Design review of a minibinder for a Clostridium AraC family ligand binding domain-containing protein

Target sequence: MNKSKINYYYKDMPDKNFFVDIFEVKVNKLGATFEENWHEHLQFFYFIQGSALIRCNYKSIHVKAGDFIIVNSNELHYCESLCDNLIYYIIRVDLSFLFSSQMDSCQTKFMVPLAKNLILFKNLVRNDKDILNCADKIIEEYFSKGLDMNWL

Starting binder sequence: DEVERLIAALERLADRPDVPSGRRRIYRLLVAALGHVDPEDPYADEDEDGTVSFRLSPEAAEAWVAFLRSSPNPQYQRRLEALESGRLRFV

Co-folded model of the target and the binder:
């Protein structure tokens, strides 16, 4: 099969040392917000406003503001807006950066399960203030400082 | 356990004084996410029927399945099992 014709989404990072990409999605109509796809990078959805249906892996989950979704490496996923005022963030992380951390070679060895996508996360995270606080802080810094080479 | 060691390692990296702010934030997010490692029940978060459908071409579906089968990653076997059991379908 020709992989270039499938719904595989590969996104090059702007810089090889810039292993995170964050963007805001605002949708003003019901329906699909993106085409069904899969990719190697770990991805998070953070829903800010409105409601949506997330199909991820073999789950179909209704989400609303404050909900957090973790998409594991190579999981099929799809998002459909159920409102005309949906707002969410996507955080996409290339976990291979864990291999390139030269200063921490001993600790890098412990990272192999995570860096090789062997850790399986739950898709739905609800009512976890700590993860939302982490997401809030990284989003805030990304949009104020994120393209500075010294930030990562 | 392996997750606990991973959390400890990430926390040590995040606590280093010379780590850039963004990298520290990523480490912290990964630590928080590691509190949500896969449950024993793969269907625990379903809000609808036990069947999930994706609109993929037959070619895309075949490519995705071939990719999963070519890898020793145990997560992929769970996904193949979901396809075999009818919990995941292509339309």
């Amino acid at each position: 099969m020709n992989k270039s014709k499938i719904n595989y989404y590969y996104k090059d990072m702007p810089d090889k040392n810039f292993f995170v990409d964050i963007f805001e999605v605002k949708v003003n109509k019901l329906g699909a917000t993106f085409e069904e796809n899969w990719h190697e990078h770990l991805q998070f959805f953070y829903f800010i406003q409105g409601s949506a249906l997330i199909r991820c892996n073999y789950k179909s989950i209704h989400v609303k503001a404050g909900d957090f979704i973790i998409v594991n490496s190579n999981e099929l996923h799809y998002c459909e807006s159920l409102c005309d005022n949906l707002i969410y963030y996507i955080i996409r992380v290339d976990l291979s950066f864990l291999f390139s951390s030269q200063m921490d070679s001993c600790q890098t060895k412990f990272m192999v399960p995570l860096a090789k996508n062997l850790i399986l996360f739950k898709n739905l995270v609800r009512n976890d203030k700590d993860i939302l606080n982490c997401a809030d802080k990284i989003i805030e810094e990304y949009f104020s400082k994120g393209l500075d080479m010294n930030w990562l | 356990d392996e997750v606990e060691r991973l959390i400890a390692a990430l926390e040590r990296l995040a606590d280093r004084p010379d780590v850039p702010s963004g990298r520290r934030r990523i480490y912290r997010l990964l630590v928080a996410a590691l509190g949500h490692v896969d449950p024993e029940d793969p269907y625990a978060d379903e809000d609808e029927d036990g069947t999930v459908s994706f609109r993929l071409s037959p070619e895309a579906a075949e490519a995705w399945v071939a990719f999963l089968r070519s890898s020793p990653n145990p997560q992929y076997q769970r996904r193949l099992e979901a396809l075999e059991s009818g919990r995941l379908r292509f339309v």

All structures and binding effects here are model predictions, and experiments might show something different.

1. The first candidate carried L6M+S21V+R25D+L34I. Binder Leu6 had touched target Met111, Leu114 and Ile119, and Leu34 target Phe121, while Ser21 hydrogen-bonded to target Glu141 and Arg25 formed a salt bridge with it. The set was predicted to be harmless, ranking about level, and the starting design remained the parent sequence. Asp25 put like charges together at Glu141, but Val21 gained a backbone hydrogen bond to target Asn150, so losses and gains may have cancelled.

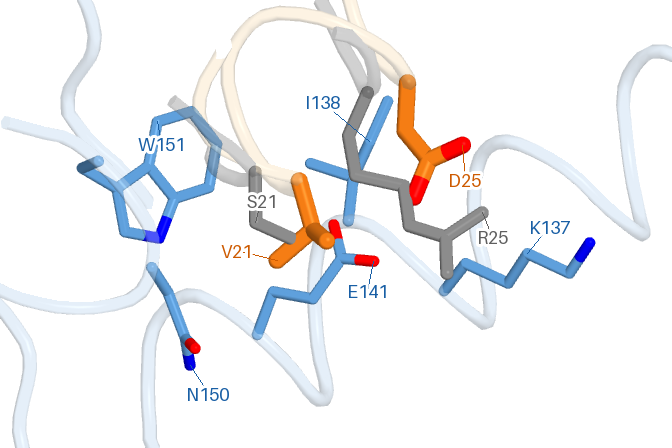
R25D and S21V near target Lys137, Ile138, Glu141, Asn150 and Trp151, with old side chains gray, new ones orange and target residues blue. The close-ups each come from a single predicted structure, whose polar contacts are dashed; a bond that most other predictions lack is treated as absent in the text.

2. Next came A32L+F54Y+A60Q+F67R. Binder Ala32 had touched target Ile131; Phe54, on the first strand, lay against target Glu36, Arg55 and Leu76 through Tyr78; Ala60 met target Ile6; and Phe67 met target Trp38 and Asn74. This candidate ranked higher and became the parent sequence. Leu32 also reached target Asp130 and Cys134, Tyr54 hydrogen-bonded to the target backbone at Cys56, Asn57 and Leu76, and Arg67 formed a salt bridge with target Glu40. Gln60 made little contact. Fuller packing and new polar partners probably helped, though no replacement was tested alone.

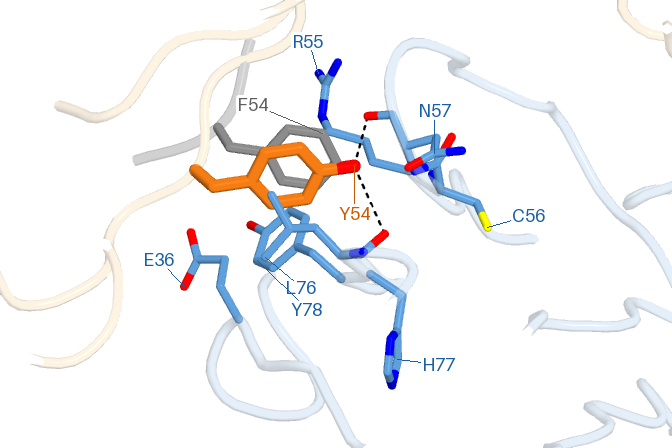
F54Y among target Glu36, Arg55, Cys56, Asn57, Leu76, His77 and Tyr78.

3. In Y27E+D38N+E46D+L68E, binder Tyr27 on the second helix had touched target Phe97, Leu98 and Ser101, and Asp38 shared a backbone hydrogen bond with target Leu120. Glu46 and Leu68 had only grazed the target. The combination was predicted to be very harmful. The binder shifted, Asn38 kept the backbone bond, Asp46 and Glu68 had no lasting contacts, and Glu27 scarcely reached the target. Trading an aromatic ring for a charge beside hydrophobic residues was one plausible cause.

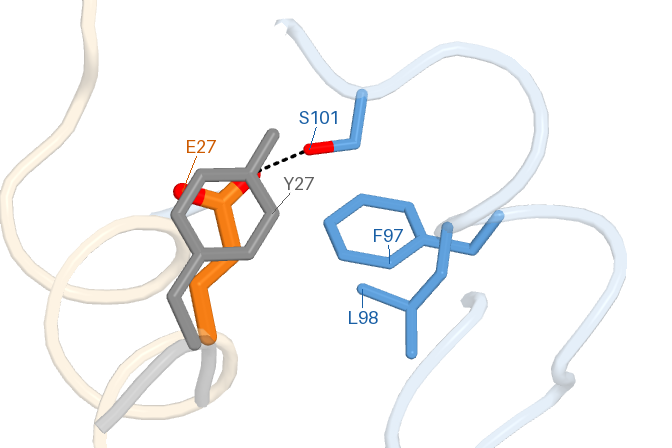
Y27E beside target Phe97, Leu98 and Ser101.

4. Q75Y replaced a glutamine on the binder's fourth helix that rested against target Leu120. The candidate ranked lower. Tyr75 added contacts with target Asn57, Asn74, Glu75 and Asn117, but the binder moved and its Leu30 lost target Leu95. Accommodating the ring may have cost more elsewhere than it gained locally.

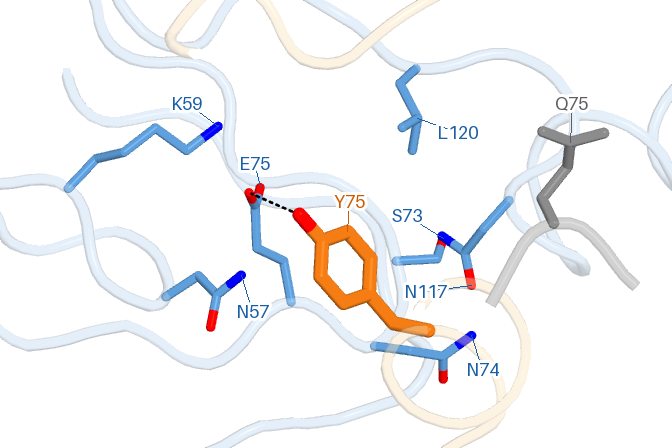
Q75Y near target Asn57, Asn74, Glu75, Asn117 and Leu120, with the old binder overlaid on the new pose.

5. A33N changed a small residue on the binder's second helix that faced target Phe121. The replacement was predicted to be harmful. Asn33 reached target Ile70 and hydrogen-bonded to Lys122, yet the binder slid and its first helix lost target Met103 and Met111. A larger, polar side chain probably fitted poorly in this hydrophobic spot.

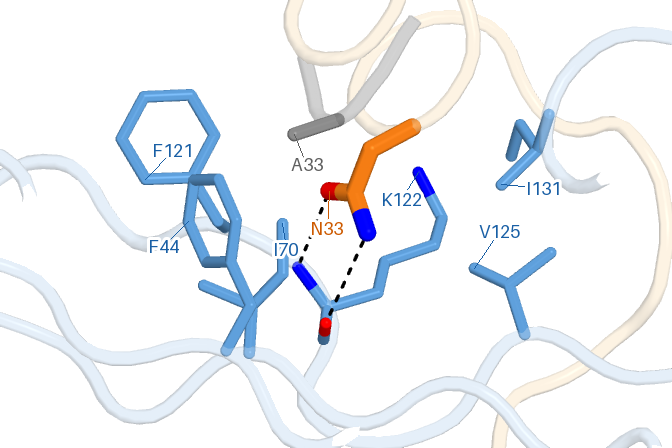
A33N among target Phe44, Ile70, Phe121 and Lys122.

6. E46N altered a binder loop residue that only brushed target Ser60, Ile61 and His62. It was predicted to be helpful, and this candidate became the parent sequence. Asn46 lay against target Lys59 and hydrogen-bonded to the backbone of Ser60, while binder Asp47 gained a bond to the backbone of target His62. The short, neutral amide, which can donate hydrogen bonds as well as accept them, apparently suited this exposed strand edge.

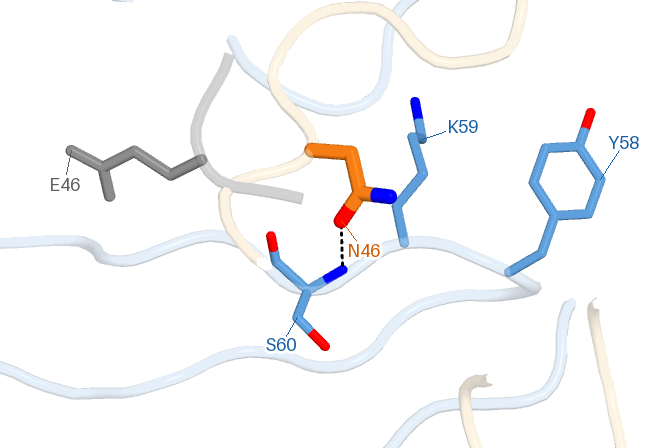
E46N beside target Tyr58, Lys59 and Ser60, with the old binder overlaid on the new pose.

7. L56Y+R87K+L88M+F90Y addressed one patch: binder Leu56, Leu88 and Phe90 all touched target Leu76, and Arg87 touched target Tyr58. The result ranked lower than the parent sequence. None of the new residues kept a lasting target contact. Disruption of the hydrophobic cluster around Leu76 was a likely reason, though the individual effects could not be separated.

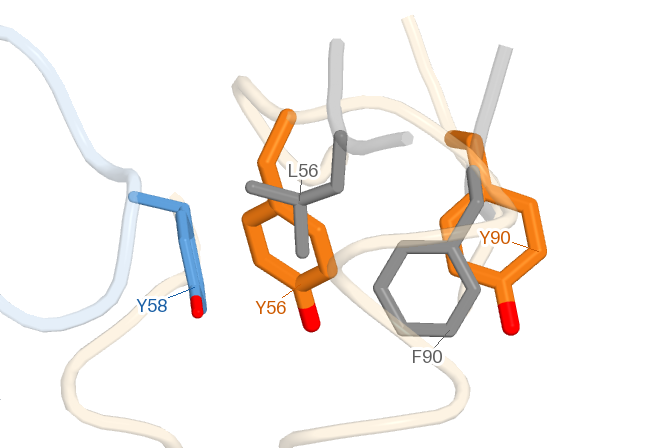
L56Y and F90Y with target Tyr58, the old binder overlaid on the new pose.

8. V52I added a carbon to a binder strand residue lying against target Arg55, Tyr58 and Lys59. Despite its modest size, the replacement was predicted to be harmful. Ile52 held none of those contacts, and binder Asp47 lost its bonds to the target backbone at Ser60 and His62. The site seemed to have little room for extra bulk.

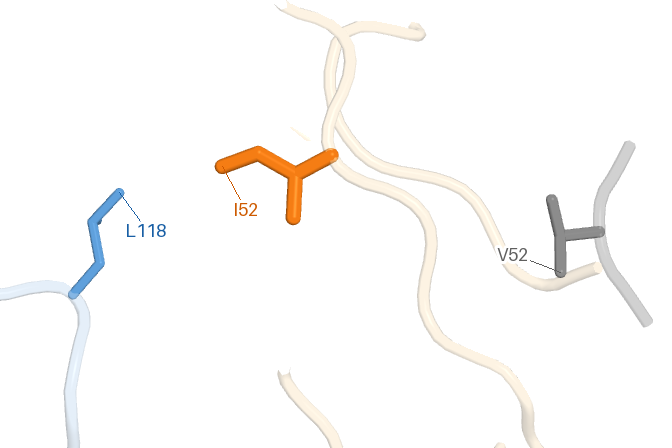
V52I with target Leu118, the old binder overlaid on the new pose.

9. P20G removed the proline just before the binder's second helix, where it rested against target Asn150, Trp151 and Leu152. This candidate ranked far lower. Gly20 made only a backbone hydrogen bond to Leu152, and the binder shifted. The ring had probably provided both a packing surface and a stiff loop, and glycine offers neither.

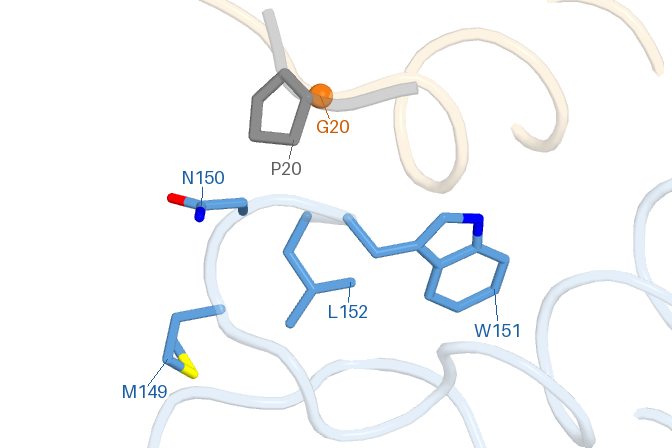
P20G beside target Met149, Asn150, Trp151 and Leu152.

10. L10I+L13A+L32F+V37L reshaped several hydrophobic contacts. Binder Leu10 had touched target Met111 and Leu114; Leu13, target Met103; Leu32, target Asp130, Ile131 and Cys134; and Val37, target Ile119 and Phe121. The set was predicted to be strongly harmful. Phe32 and Leu37 kept the same partners, but Ile10 and Ala13 hardly reached the target and the binder moved. A looser hold by the first helix may have been responsible, though crowding at 32 or 37 was also possible.

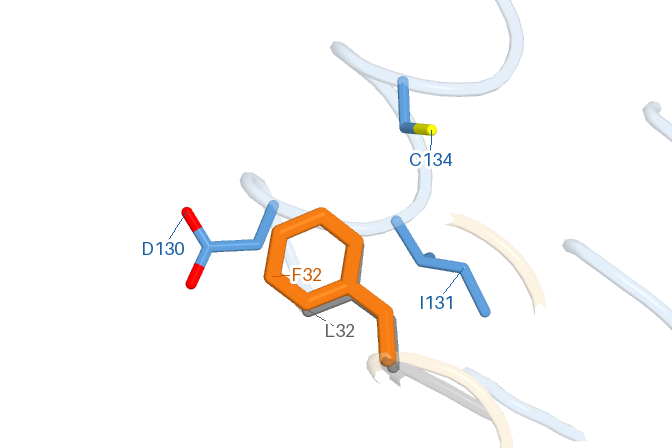
L32F against target Asp130, Ile131 and Cys134.

11. D45Q lengthened and neutralized a binder loop residue that touched target Leu124. A lower ranking followed. Gln45 met target Leu120 and hydrogen-bonded to Asn123 and the backbone of Phe121, but the binder shifted and its Val37 lost target Ile119. The new bonds apparently did not make up for the disturbed packing.

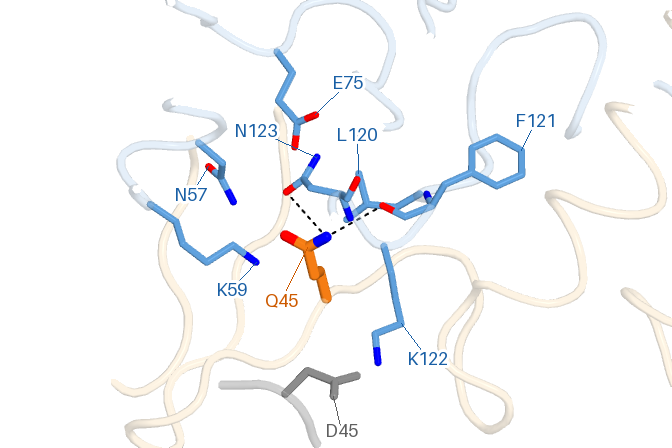
D45Q near target Leu120, Phe121, Lys122 and Asn123, with the old binder overlaid on the new pose.

12. P42L replaced a binder loop proline that lay against target Tyr58. It was predicted to be harmful. Leu42 lost that contact and only skimmed target Ile119 and Leu120 as the binder changed position. Proline may have been holding the loop in a shape that fitted the target.

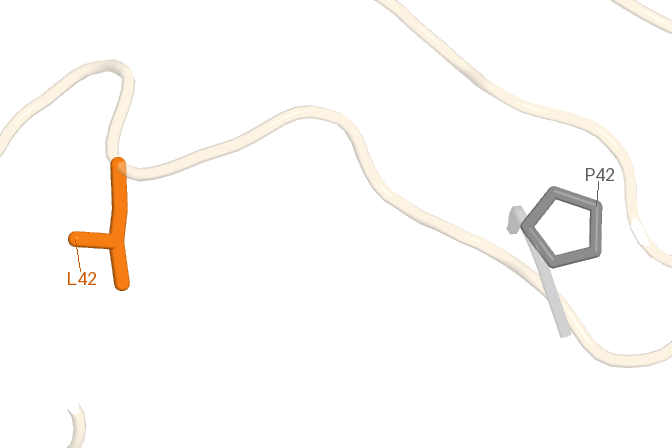
P42L with the old binder overlaid on the new pose and no target residue close enough to draw.

13. S21E+L30P+E48W+Y54F involved binder Ser21, bonded to target Glu141 and Asn150; Leu30, against target Leu95; Glu48, salt-bridged to target Arg55; and Tyr54, bonded to the target backbone. The candidate ranked much lower. Glu21 lost contact, Trp48 touched only target Lys59, and Phe54 kept its packing without the hydrogen bonds. Pro30 still met Leu95, but proline tends to break a helix. Any of these could have contributed.

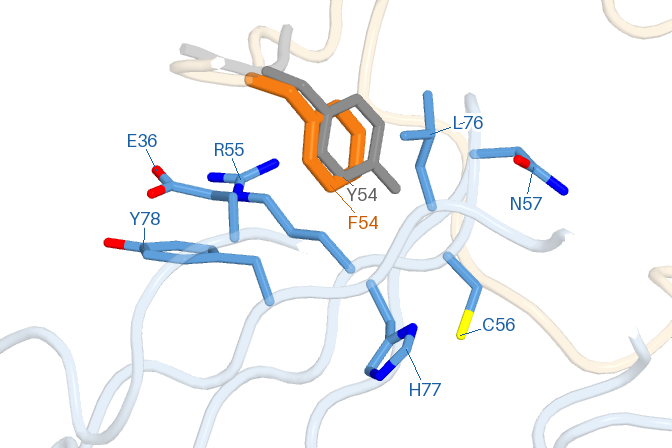
Y54F among target Glu36, Cys56, Asn57, Leu76, His77 and Tyr78.

14. Q75Y was tried again, now on the parent sequence containing Asn46, where binder Gln75 still touched target Leu120. Here it was predicted to be very harmful. Tyr75 hydrogen-bonded to target Asn57 and Glu75, but the binder moved, and again its Leu30 lost target Leu95. The repeat supported the inference that this ring displaced useful packing elsewhere.

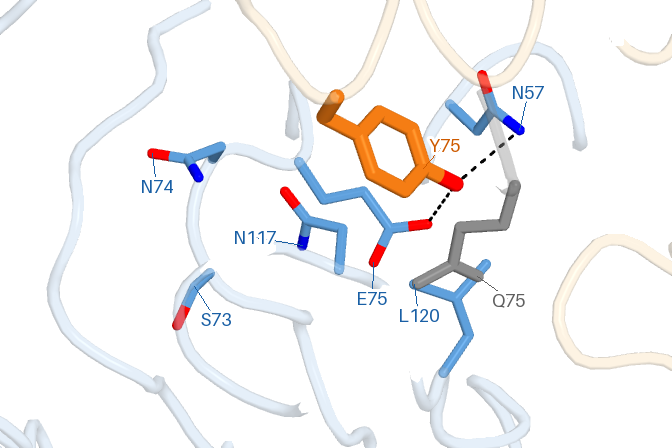
Q75Y near target Asn57, Asn74, Glu75 and Leu120, with the old binder overlaid on the new pose.

15. In L13W+R25W+P39M+N73E, binder Leu13 had touched target Met103, Arg25 paired with target Glu141, Pro39 grazed target Leu120, and Asn73 bonded to the backbone of target Asn117. The candidate ranked lower. Trp25 hydrogen-bonded to Glu141, while Met39 and Glu73 had no lasting contacts. Trp13 met target Phe99, Gln107 and Phe110 as the binder shifted and its first helix left target Met111. The bulky rings may have forced that movement.

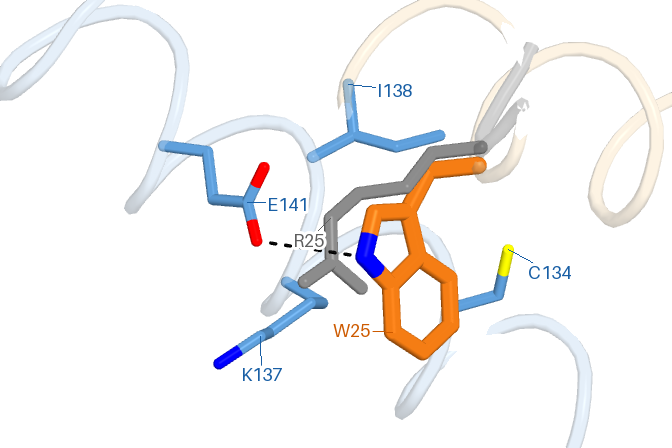
R25W beside target Cys134, Lys137, Ile138 and Glu141.

16. G22R+D45I+N73W+R79Y changed binder Gly22, whose backbone bonded to target Glu141 and Asn150; Asp45, against target Leu124; Asn73, bonded to target Asn117; and Arg79, which paired with target Glu75 and bonded to the backbone of Ser73 and Asn74. Together they were predicted to be harmful. In a shifted pose, Arg22 formed a salt bridge with target Asp148, Ile45 lost contact, Trp73 met target Glu35, and Tyr79 met target Asn37 and Trp38. Losing the polar network at binder 73 and 79 plausibly outweighed these gains.

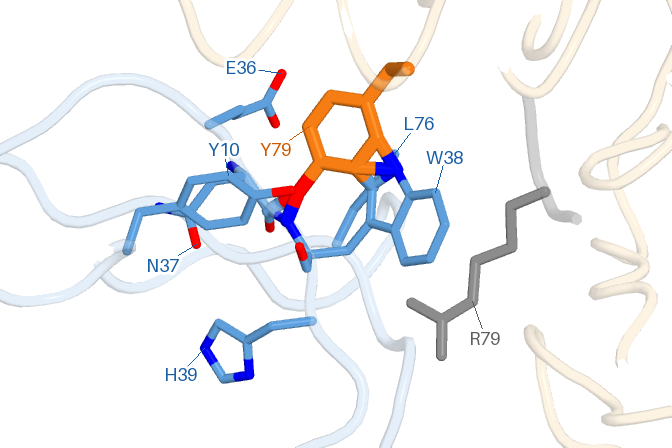
R79Y near target Glu36, Asn37, Trp38 and His39, with the old binder overlaid on the new pose.

17. D15A replaced a residue on the binder's first helix that had no lasting target contact. It was predicted to be harmless, with a similar ranking, and the parent sequence was kept. Ala15 made no steady contact either, consistent with a position outside the interface.

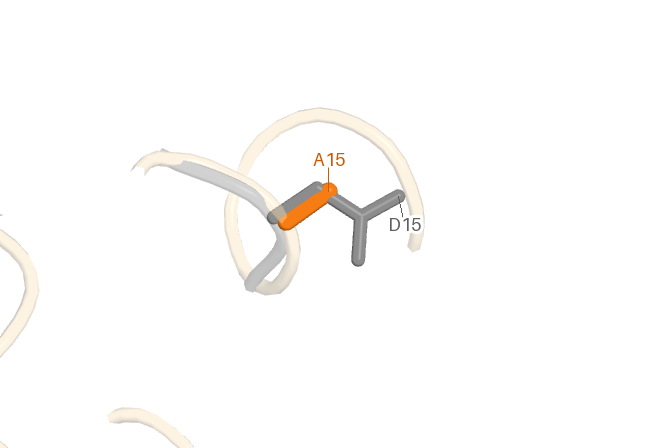
D15A, with no target residue close enough to draw.

18. P20R+L29N+Y54H+L56F changed binder Pro20, beside target Trp151; Leu29, among target Phe44, Phe68, Ile131, Cys134 and Ile138; Tyr54, bonded to the target backbone; and Leu56, against target Leu76. This candidate ranked lower. The binder adopted a different pose, in which Arg20 stayed by Trp151, Asn29 lost both phenylalanines, His54 only grazed target Lys59 and Phe56 lost contact. A polar residue in the hydrophobic pocket and the loss of the tyrosine's bonds were both plausible causes.

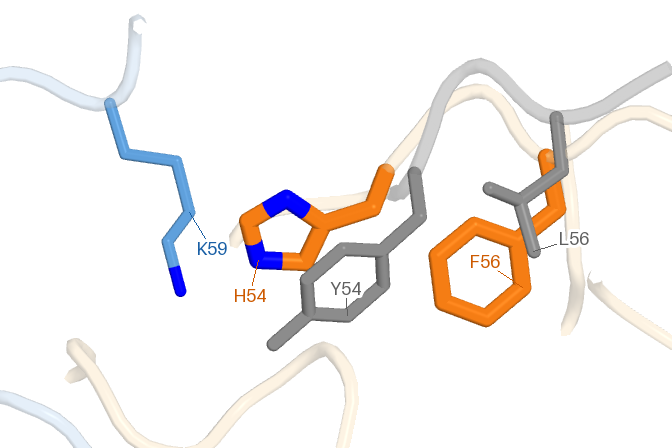
Y54H and L56F with target Lys59, the old binder overlaid on the new pose.

The best design was candidate 6, carrying A32L+F54Y+A60Q+F67R+E46N. It ranked far higher than the starting design, and its interface was predicted with confidence.

Final binder sequence: DEVERLIAALERLADRPDVPSGRRRIYRLLVLALGHVDPEDPYADNDEDGTVSYRLSPEQAEAWVARLRSSPNPQYQRRLEALESGRLRFV

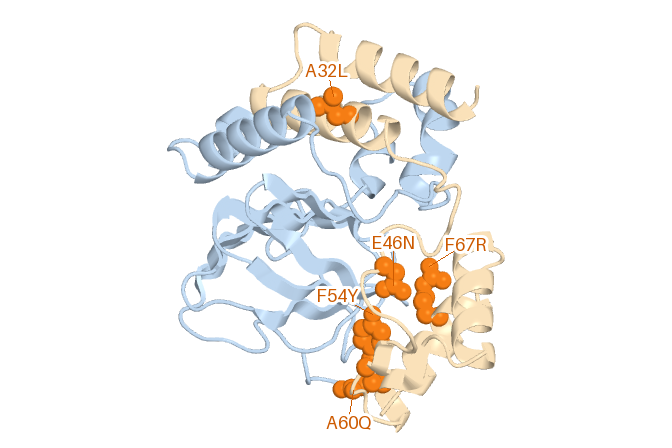
The whole final complex, with the target pale blue, the binder pale orange and side chains that differ from the start shown as orange spheres.

The predictions favored a binder that covered the target's hydrophobic surface with closely fitted side chains. On the second helix, Ile26, Leu29, Leu30, Leu32 and a small Ala33 met target Phe19, Phe44, Leu95, Phe121, Ile131 and Ile138. Binder leucines at 6, 10 and 13 covered target Met103, Met111 and Leu114, and binder Leu56, Leu88 and Phe90 gathered around target Leu76. Single replacements supported keeping proline at binder 20 and 42, alanine at 33, aspartate at 45, valine at 52 and glutamine at 75.

Around this packing, the predictions favored polar groups matched to specific partners, most clearly a neutral amide at binder 46 for the backbone of target Ser60. Support for the hydroxyl of binder Tyr54, and for binder Arg67 and Arg79 opposite target Glu40 and Glu75, came only from combined replacements. The models disfavored extra bulk at binder 52 and 75, polar or charged groups facing hydrophobic patches, and the removal of the contacting loop prolines. New local contacts were a poor guide, since every candidate that moved the binder from its pose ranked lower.